# Fitting a helical minibinder to a pyridoxamine 5'-phosphate oxidase domain protein

A surface that mixes hydrophobic side chains with charged and polar ones poses a double problem: a binder must cover the greasy parts without stranding polar groups away from water or a partner. This helical site is such a surface, with valines and isoleucines lying beside arginine, aspartate, glutamine and serine. It belongs to a pyridoxamine 5'-phosphate oxidase N-terminal domain-containing protein from Alphaproteobacteria.

Target sequence: MARIASTDDLRRILPEPRPTTRAKISDALDEQSIAFLARCPFALIGTVGSDGAVEVSPKGDDPGFIRVEDPRTLLIPERAGNNLAFGLTNILATGKIGLIALAPATGETLRVSGTAEIYDDPDLVGSLSSLGKPALLATRVRIGHCYFHCARSIVRAKLWDPKAWPAPGRVSFGKIIAPRVGAGDDVAAQIDASVEGAYTTRLWQNN

Starting binder: GSEEERERQLDKRAFLAALDLLAQGFLGSNDPARRRRIRRLVDRLRRAAEREFGDDAEVRRVVRRVRREVQ

All structures here are modelled, so every effect on binding is a prediction rather than a measurement.

The binder has 71 residues, and any higher residue number belongs to the target. On binder helix 1, E7 and D11 form salt bridges with R180, while L10 and A14 rest against it. Further along, F15 meets V181, L21 meets I191 and L22 meets Q190, and the backbones of L21 and G25 hydrogen-bond to S194. On helix 2, R34, I38 and L41 gather around Q190, R44 pairs with D186, and L45 covers V181 and V187.

Each design is compared with the template, the best sequence so far, which is initially the starting binder.

## Design 1: L22->F and R44->L

With L22->F and R44->L, predicted affinity is far lower. The first puts a ring where leucine fits against Q190, and the second removes the charge that pairs with D186. The model finds no reliable placement for this binder, so crowding and lost attraction are only possible explanations. The template stays.

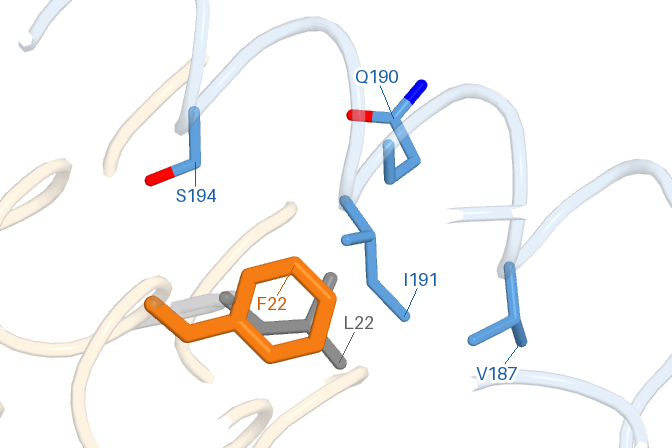
L22->F is shown near target V187, Q190, I191 and S194, with the old side chain gray, the new one orange and the target residues blue. In every panel, a dashed line is a polar contact in that particular model; the text follows the consensus of the predictions, so the two can differ.

## Design 2: A18->M, L21->I and R44->Y

Combining A18->M, L21->I and R44->Y lowers predicted affinity sharply. In the template, A18 only grazes I177 and I191, and methionine may need more room than that gap offers. The other replacements reshape the side chain against I191 and remove the charge facing D186. The new contacts are too uncertain to read, and nothing is kept.

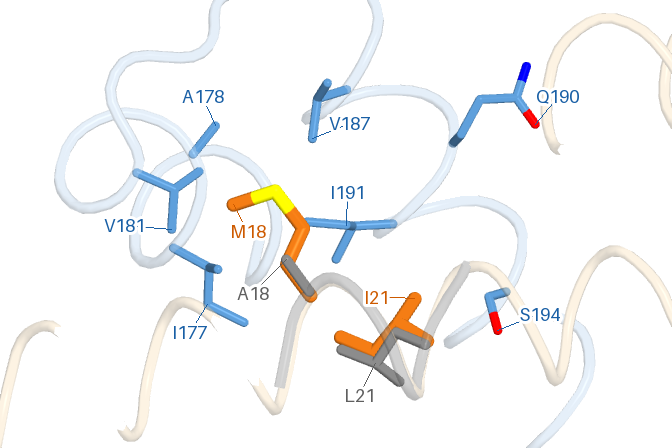
L21->I and A18->M are laid onto the template's pose, near target I177, V181, I191 and S194.

## Design 3: F15->L, R44->L and L45->M

The replacements F15->L, R44->L and L45->M give a much lower predicted affinity. F15 and L45 approach V181 from different helices, so a smaller side chain at one and a more flexible one at the other could loosen that hydrophobic cluster. With no dependable complex to inspect, this remains an inference.

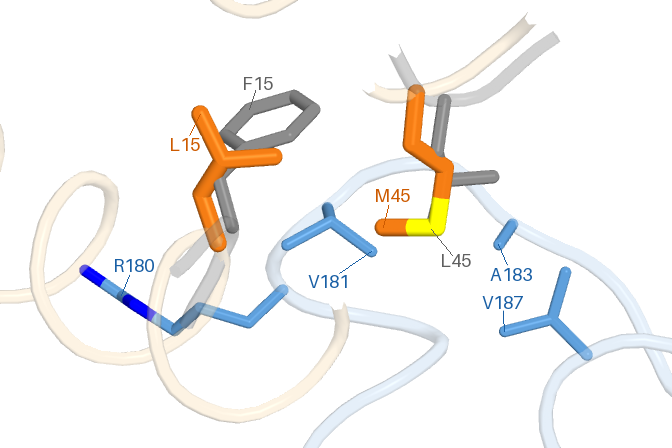
L45->M and F15->L appear beside target R180, V181, A183 and V187.

## Design 4: D11->R, F15->A and G25->Q

After D11->R, F15->A and G25->Q, predicted affinity falls steeply. The binding arrangement is unresolved, but each replacement has a plausible cost. R11 puts a positive charge where an acid faces R180, A15 lacks the ring that covers V181, and Q25 adds bulk where the binder's backbone comes close to S194.

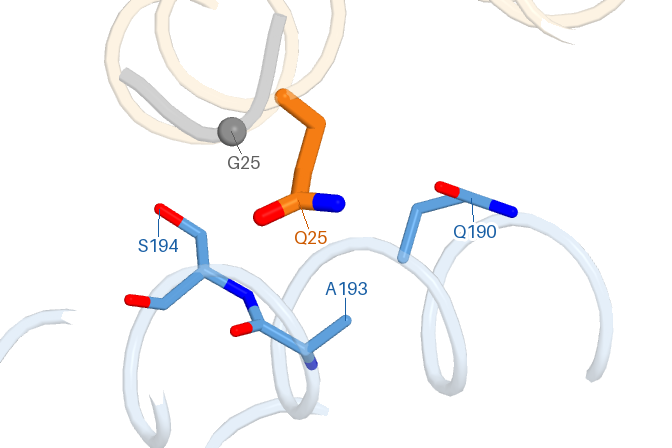
G25->Q is drawn with target Q190, A193 and S194.

## Design 5: L22->Y and R37->L

Pairing L22->Y with R37->L leaves predicted affinity far lower. R37 only brushes Q190 in the template, whereas L22 lies firmly against it. As in design 1, an aromatic ring at position 22 accompanies a binder that cannot be placed with confidence. Space there may be limited, although neither design tests the ring alone.

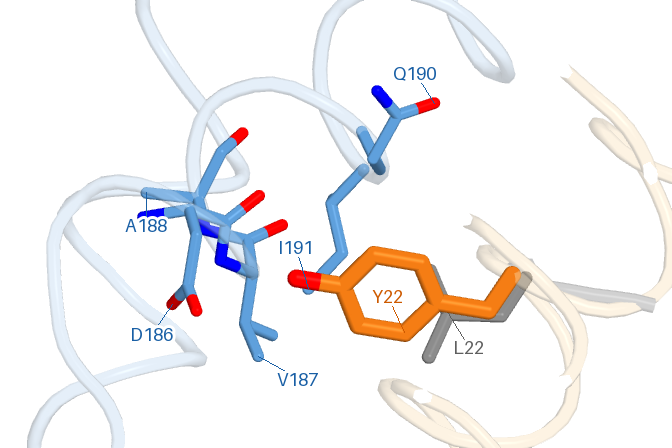
L22->Y is superimposed on the template's pose beside target D186, V187, Q190 and I191.

## Design 6: E7->R and A14->K

For E7->R with A14->K, predicted affinity is much lower. Both positions face R180, E7 through a salt bridge and A14 through close packing. New positive charges could repel that arginine, and lysine may not fit in alanine's space. No trustworthy bound structure emerges to separate these ideas.

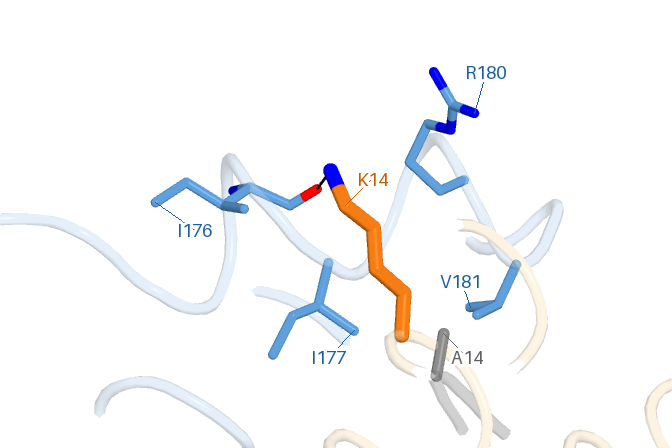
A14->K is shown among target I176, I177, R180 and V181.

## Design 7: L10->T, A14->V and L22->V

Together, L10->T, A14->V and L22->V bring a large drop in predicted affinity. The original residues lie against R180 and Q190, and their successors' contacts are unresolved. All the new side chains branch at the beta carbon, which generally suits a helix less well and may also spoil the fit. The starting binder remains the template.

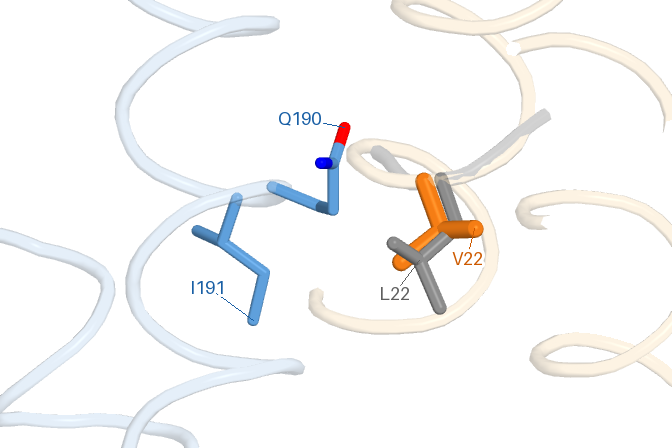
L22->V is overlaid on the template's pose next to target Q190 and I191.

## Design 8: R34->E and L41->Y

With R34->E and L41->Y, predicted affinity is higher. E34 hydrogen-bonds to Q190 as R34 does, which is possible because a glutamine amide can both donate and accept. Y41 takes over leucine's contacts with D186, V187 and Q190, and a broad ring with a polar tip plausibly suits that mixed patch.

Unchanged residues also gain contacts: L22 now presses on I191, and R37 hydrogen-bonds to Q190. The benefit may therefore come from better seating of both helices, and it cannot be assigned to either replacement alone. Both enter the template.

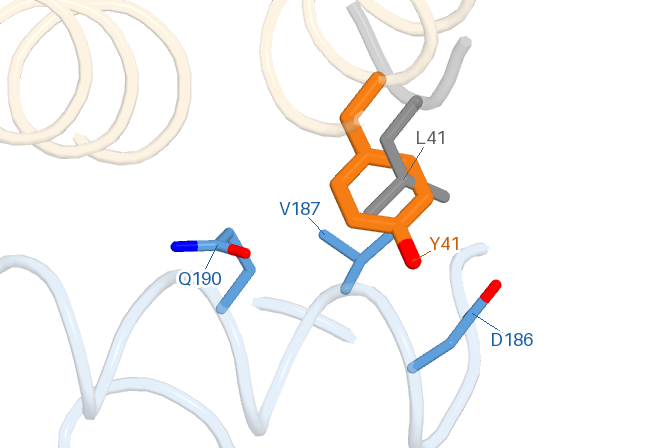
L41->Y is shown against target D186, V187 and Q190.

## Design 9: D11->E and D20->Y

Adding D11->E and D20->Y leaves predicted affinity essentially unchanged. The longer E11 gives up the salt bridge and only skims R180 and V181, while E7 and L10 also lose their hold on R180. Y20 brushes N206, where D20 has no steady partner. This suggests that the R180 contacts are partly dispensable, unless the tyrosine compensates. Neither replacement is adopted.

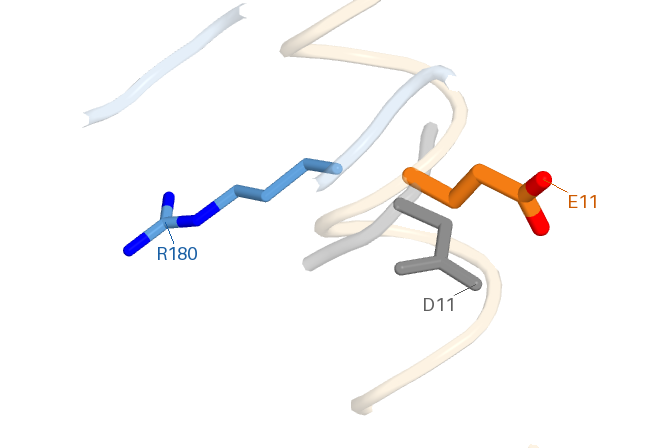
D11->E is drawn beside target R180.

## Design 10: L22->E and R37->K

The pair L22->E and R37->K makes predicted affinity far lower. E22 still rests on Q190 and adds hydrogen bonds to Q190 and S194, but leucine's packing on I191 is gone. K37 scarcely reaches Q190, E34 and I38 lose their contacts with it, and the L21 backbone releases S194. The new hydrogen bonds apparently cannot repay this disruption and the likely cost of partly burying a charge.

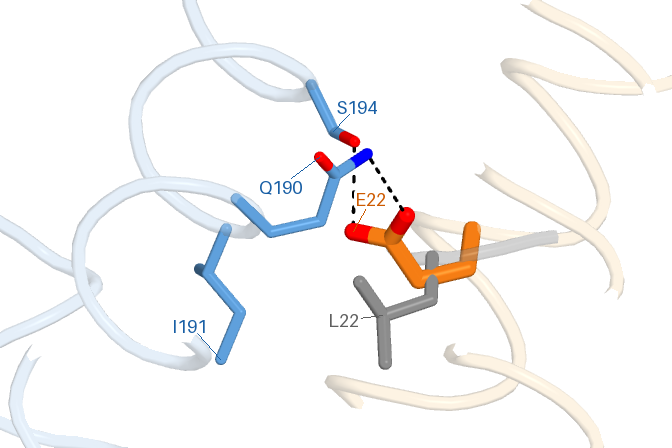
L22->E appears with target Q190, I191 and S194.

## Design 11: F15->K, G25->A and E34->D

Introducing F15->K, G25->A and E34->D sends predicted affinity much lower. No reliable complex results, so the old contacts are the only guide. Lysine brings a charge to hydrophobic V181, alanine adds a methyl group near S194 and R202, and aspartate may be too short to reach Q190.

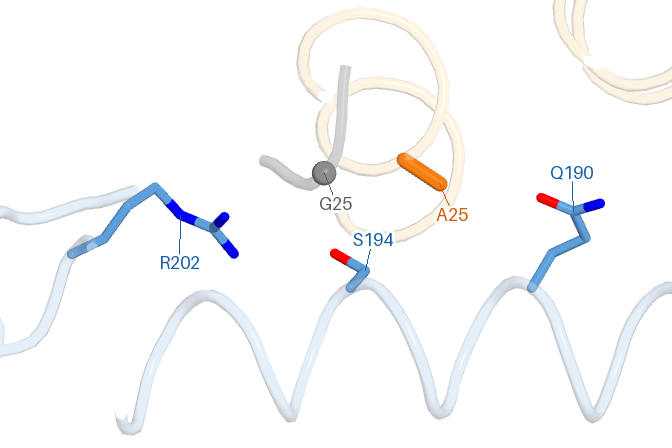
G25->A is shown near target Q190, S194 and R202.

## Design 12: L10->K and A18->K

With L10->K and A18->K, predicted affinity lies far below the template's. L10 rests on positively charged R180, and A18 points toward I177 and I191. Lysine could face repulsion in the first setting and loss of surrounding water in the second, though the modelled placement is too doubtful to confirm either.

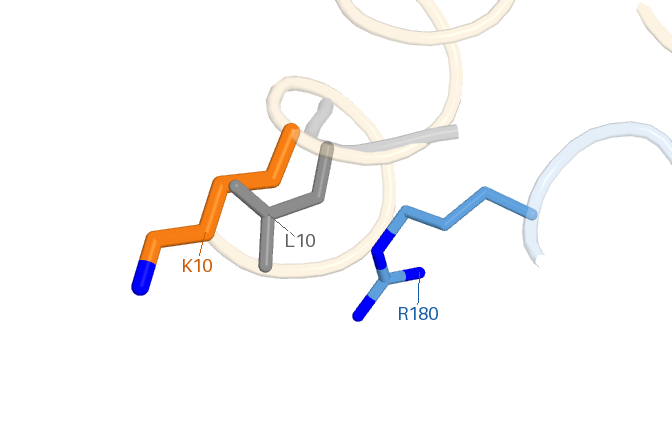
L10->K is laid onto the template's pose beside target R180.

## Design 13: L10->I, D11->A and A18->V

The combination of L10->I, D11->A and A18->V yields a much lower predicted affinity. V18 makes fuller contact than alanine, nestling against I177, V181 and I191. However, I10 and A11 hardly meet R180, E7 loses its salt bridge, and L22 comes off I191. Since design 9 tolerates similar losses at R180, valine may be contributing by displacing its neighbours.

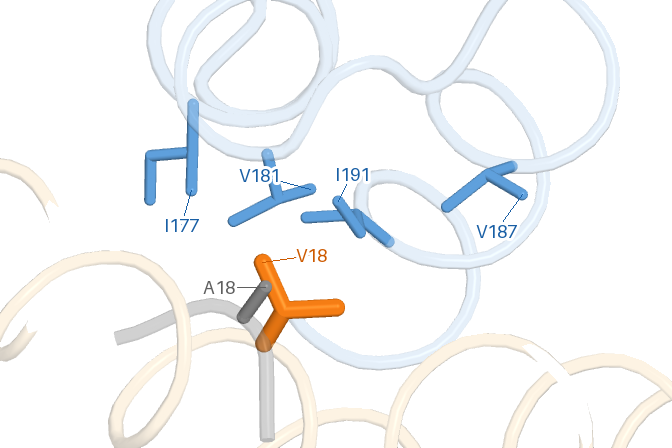
A18->V is drawn among target I177, V181, V187 and I191.

## Design 14: E7->I, L10->D and L45->F

After E7->I, L10->D and L45->F, predicted affinity is lower. F45 extends leucine's contact with V181 to A183 and V187. Nearby, Y41 gains a hydrogen bond to D186, while R44 leaves D186 for the backbone of G182. On helix 1, I7 and D10 retain only glancing contact with R180. Either region could be responsible, so the value of F45 alone is unknown.

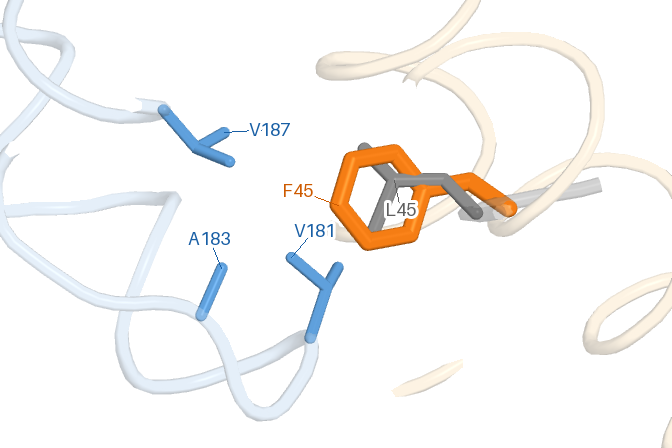
L45->F is shown with target V181, A183 and V187.

## Design 15: E7->D and R44->Y

For E7->D and R44->Y, predicted affinity is about the same. The shorter D7 still forms a salt bridge with R180, and Y44 trades the pairing with D186 for a hydrogen bond to the G182 backbone. A positive charge at position 44 thus seems unnecessary in this template, a reason for caution in blaming its removal for designs 1 to 3. The template keeps E7 and R44.

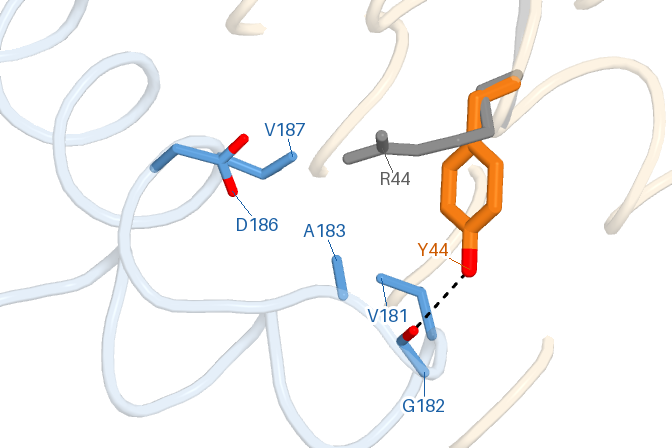
R44->Y appears near target V181, G182, A183, D186 and V187.

## Design 16: F15->A, S29->F and E34->A

Making F15->A, S29->F and E34->A lowers predicted affinity greatly. A15 hardly reaches V181, and A34 cannot supply the hydrogen bond to Q190. At D186, a hydrogen bond from Y41 appears and the R44 salt bridge disappears. F29, in the binder's loop, finds new packing on A193, but this apparently does not offset what the alanines give up.

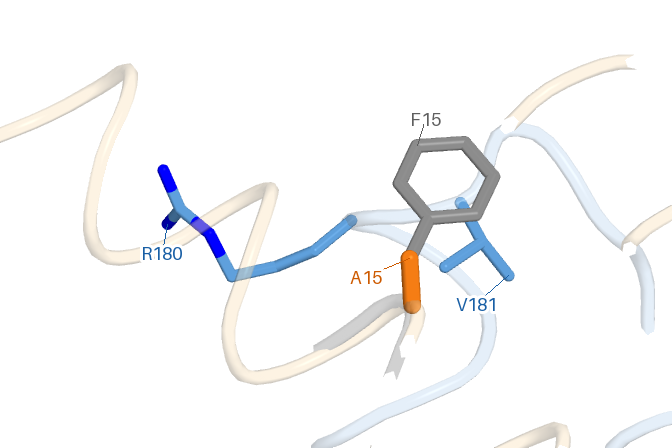
F15->A is drawn next to target R180 and V181.

## Design 17: E7->D, D11->E and A18->L

With E7->D, D11->E and A18->L, predicted affinity is far lower. L18 settles against I177, A178 and I191, but the salt bridges to R180 vanish, L21 loses its template contact with V195, and L45 leaves V181. Each acid replacement has appeared without a net penalty, so suspicion falls on leucine acting as a wedge, although the acids could be harmful in combination. Design 8 is still the template.

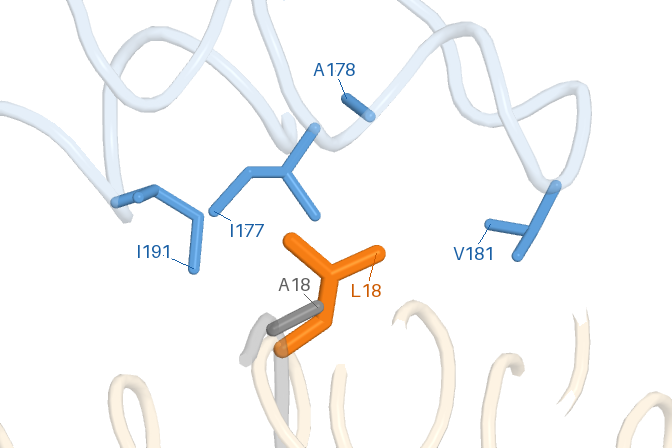
A18->L is shown among target I177, A178, V181 and I191.

## Design 18: L21->I, Q24->A and L27->M

The replacements L21->I, Q24->A and L27->M give a higher predicted affinity. I21 keeps contact with I191 and V195 and lies against S194 in place of the backbone hydrogen bond. A24 gives up glutamine's packing on N207 and just grazes R202, while position 27 has no steady target contact before or after.

A closer fit around I21 is plausible, but the contacts do not clearly explain the gain. L21->I also occurs in design 2 with the opposite outcome, showing how little a group's result says about one member. All three replacements are kept.

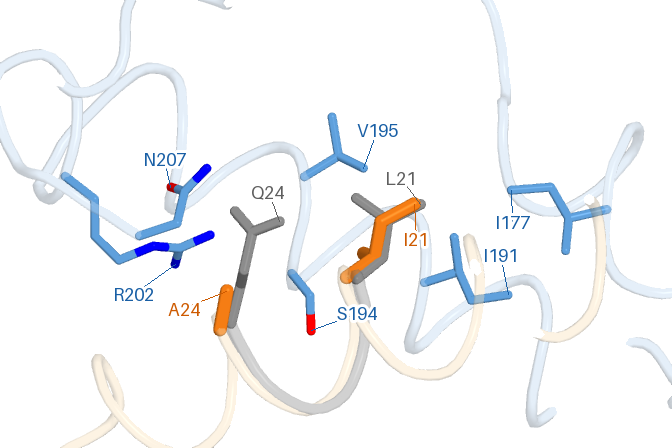
L21->I and Q24->A appear with target I191, S194, V195, R202 and N207.

## The resulting binder

Design 18 is the best overall, carrying L21->I, Q24->A, L27->M, R34->E and L41->Y. Its predicted affinity is far higher than the starting binder's, and its interface is modelled with confidence.

Final sequence: GSEEERERQLDKRAFLAALDILAAGFMGSNDPAERRRIRRYVDRLRRAAEREFGDDAEVRRVVRRVRREVQ

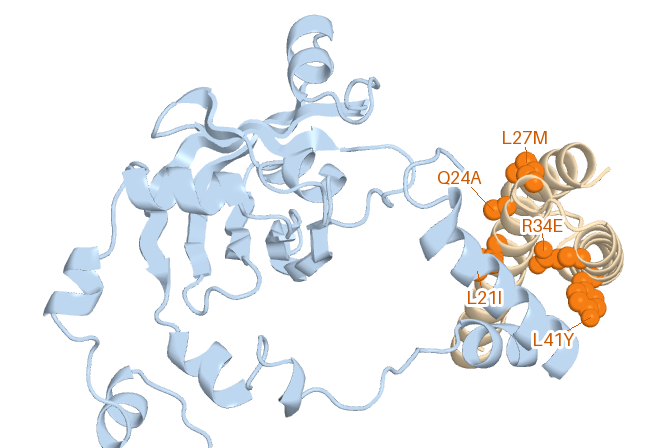
The whole final complex shows the target in pale blue and the binder in pale orange, with side chains that differ from the start as orange spheres.

## What this target wants from a binder

The predictions favor closely fitted hydrophobic side chains: F15 and L45 on target V181, I21 across I191, S194 and V195, and L22 against Q190 and I191. Around target Q190 they favor hydrogen-bonding partners at binder positions 34 and 37, supported by I38 and by a tyrosine at 41 that also covers D186 and V187. Target R180 is met by acids at 7 and 11, leucine at 10 and alanine at 14, although those salt bridges appear negotiable, as does the charge at 44.

The patterns to avoid are positive charges facing R180, charged or smaller residues at 15, and aromatic, shorter or acidic residues at 22. Every design that replaces L10 or enlarges A14, A18 or G25 also has lower predicted affinity. Because the replacements come in groups, these preferences are inferences. Taken together, the predictions favor side chains that preserve their neighbours' fit over those that gain a contact at the expense of the surrounding interface.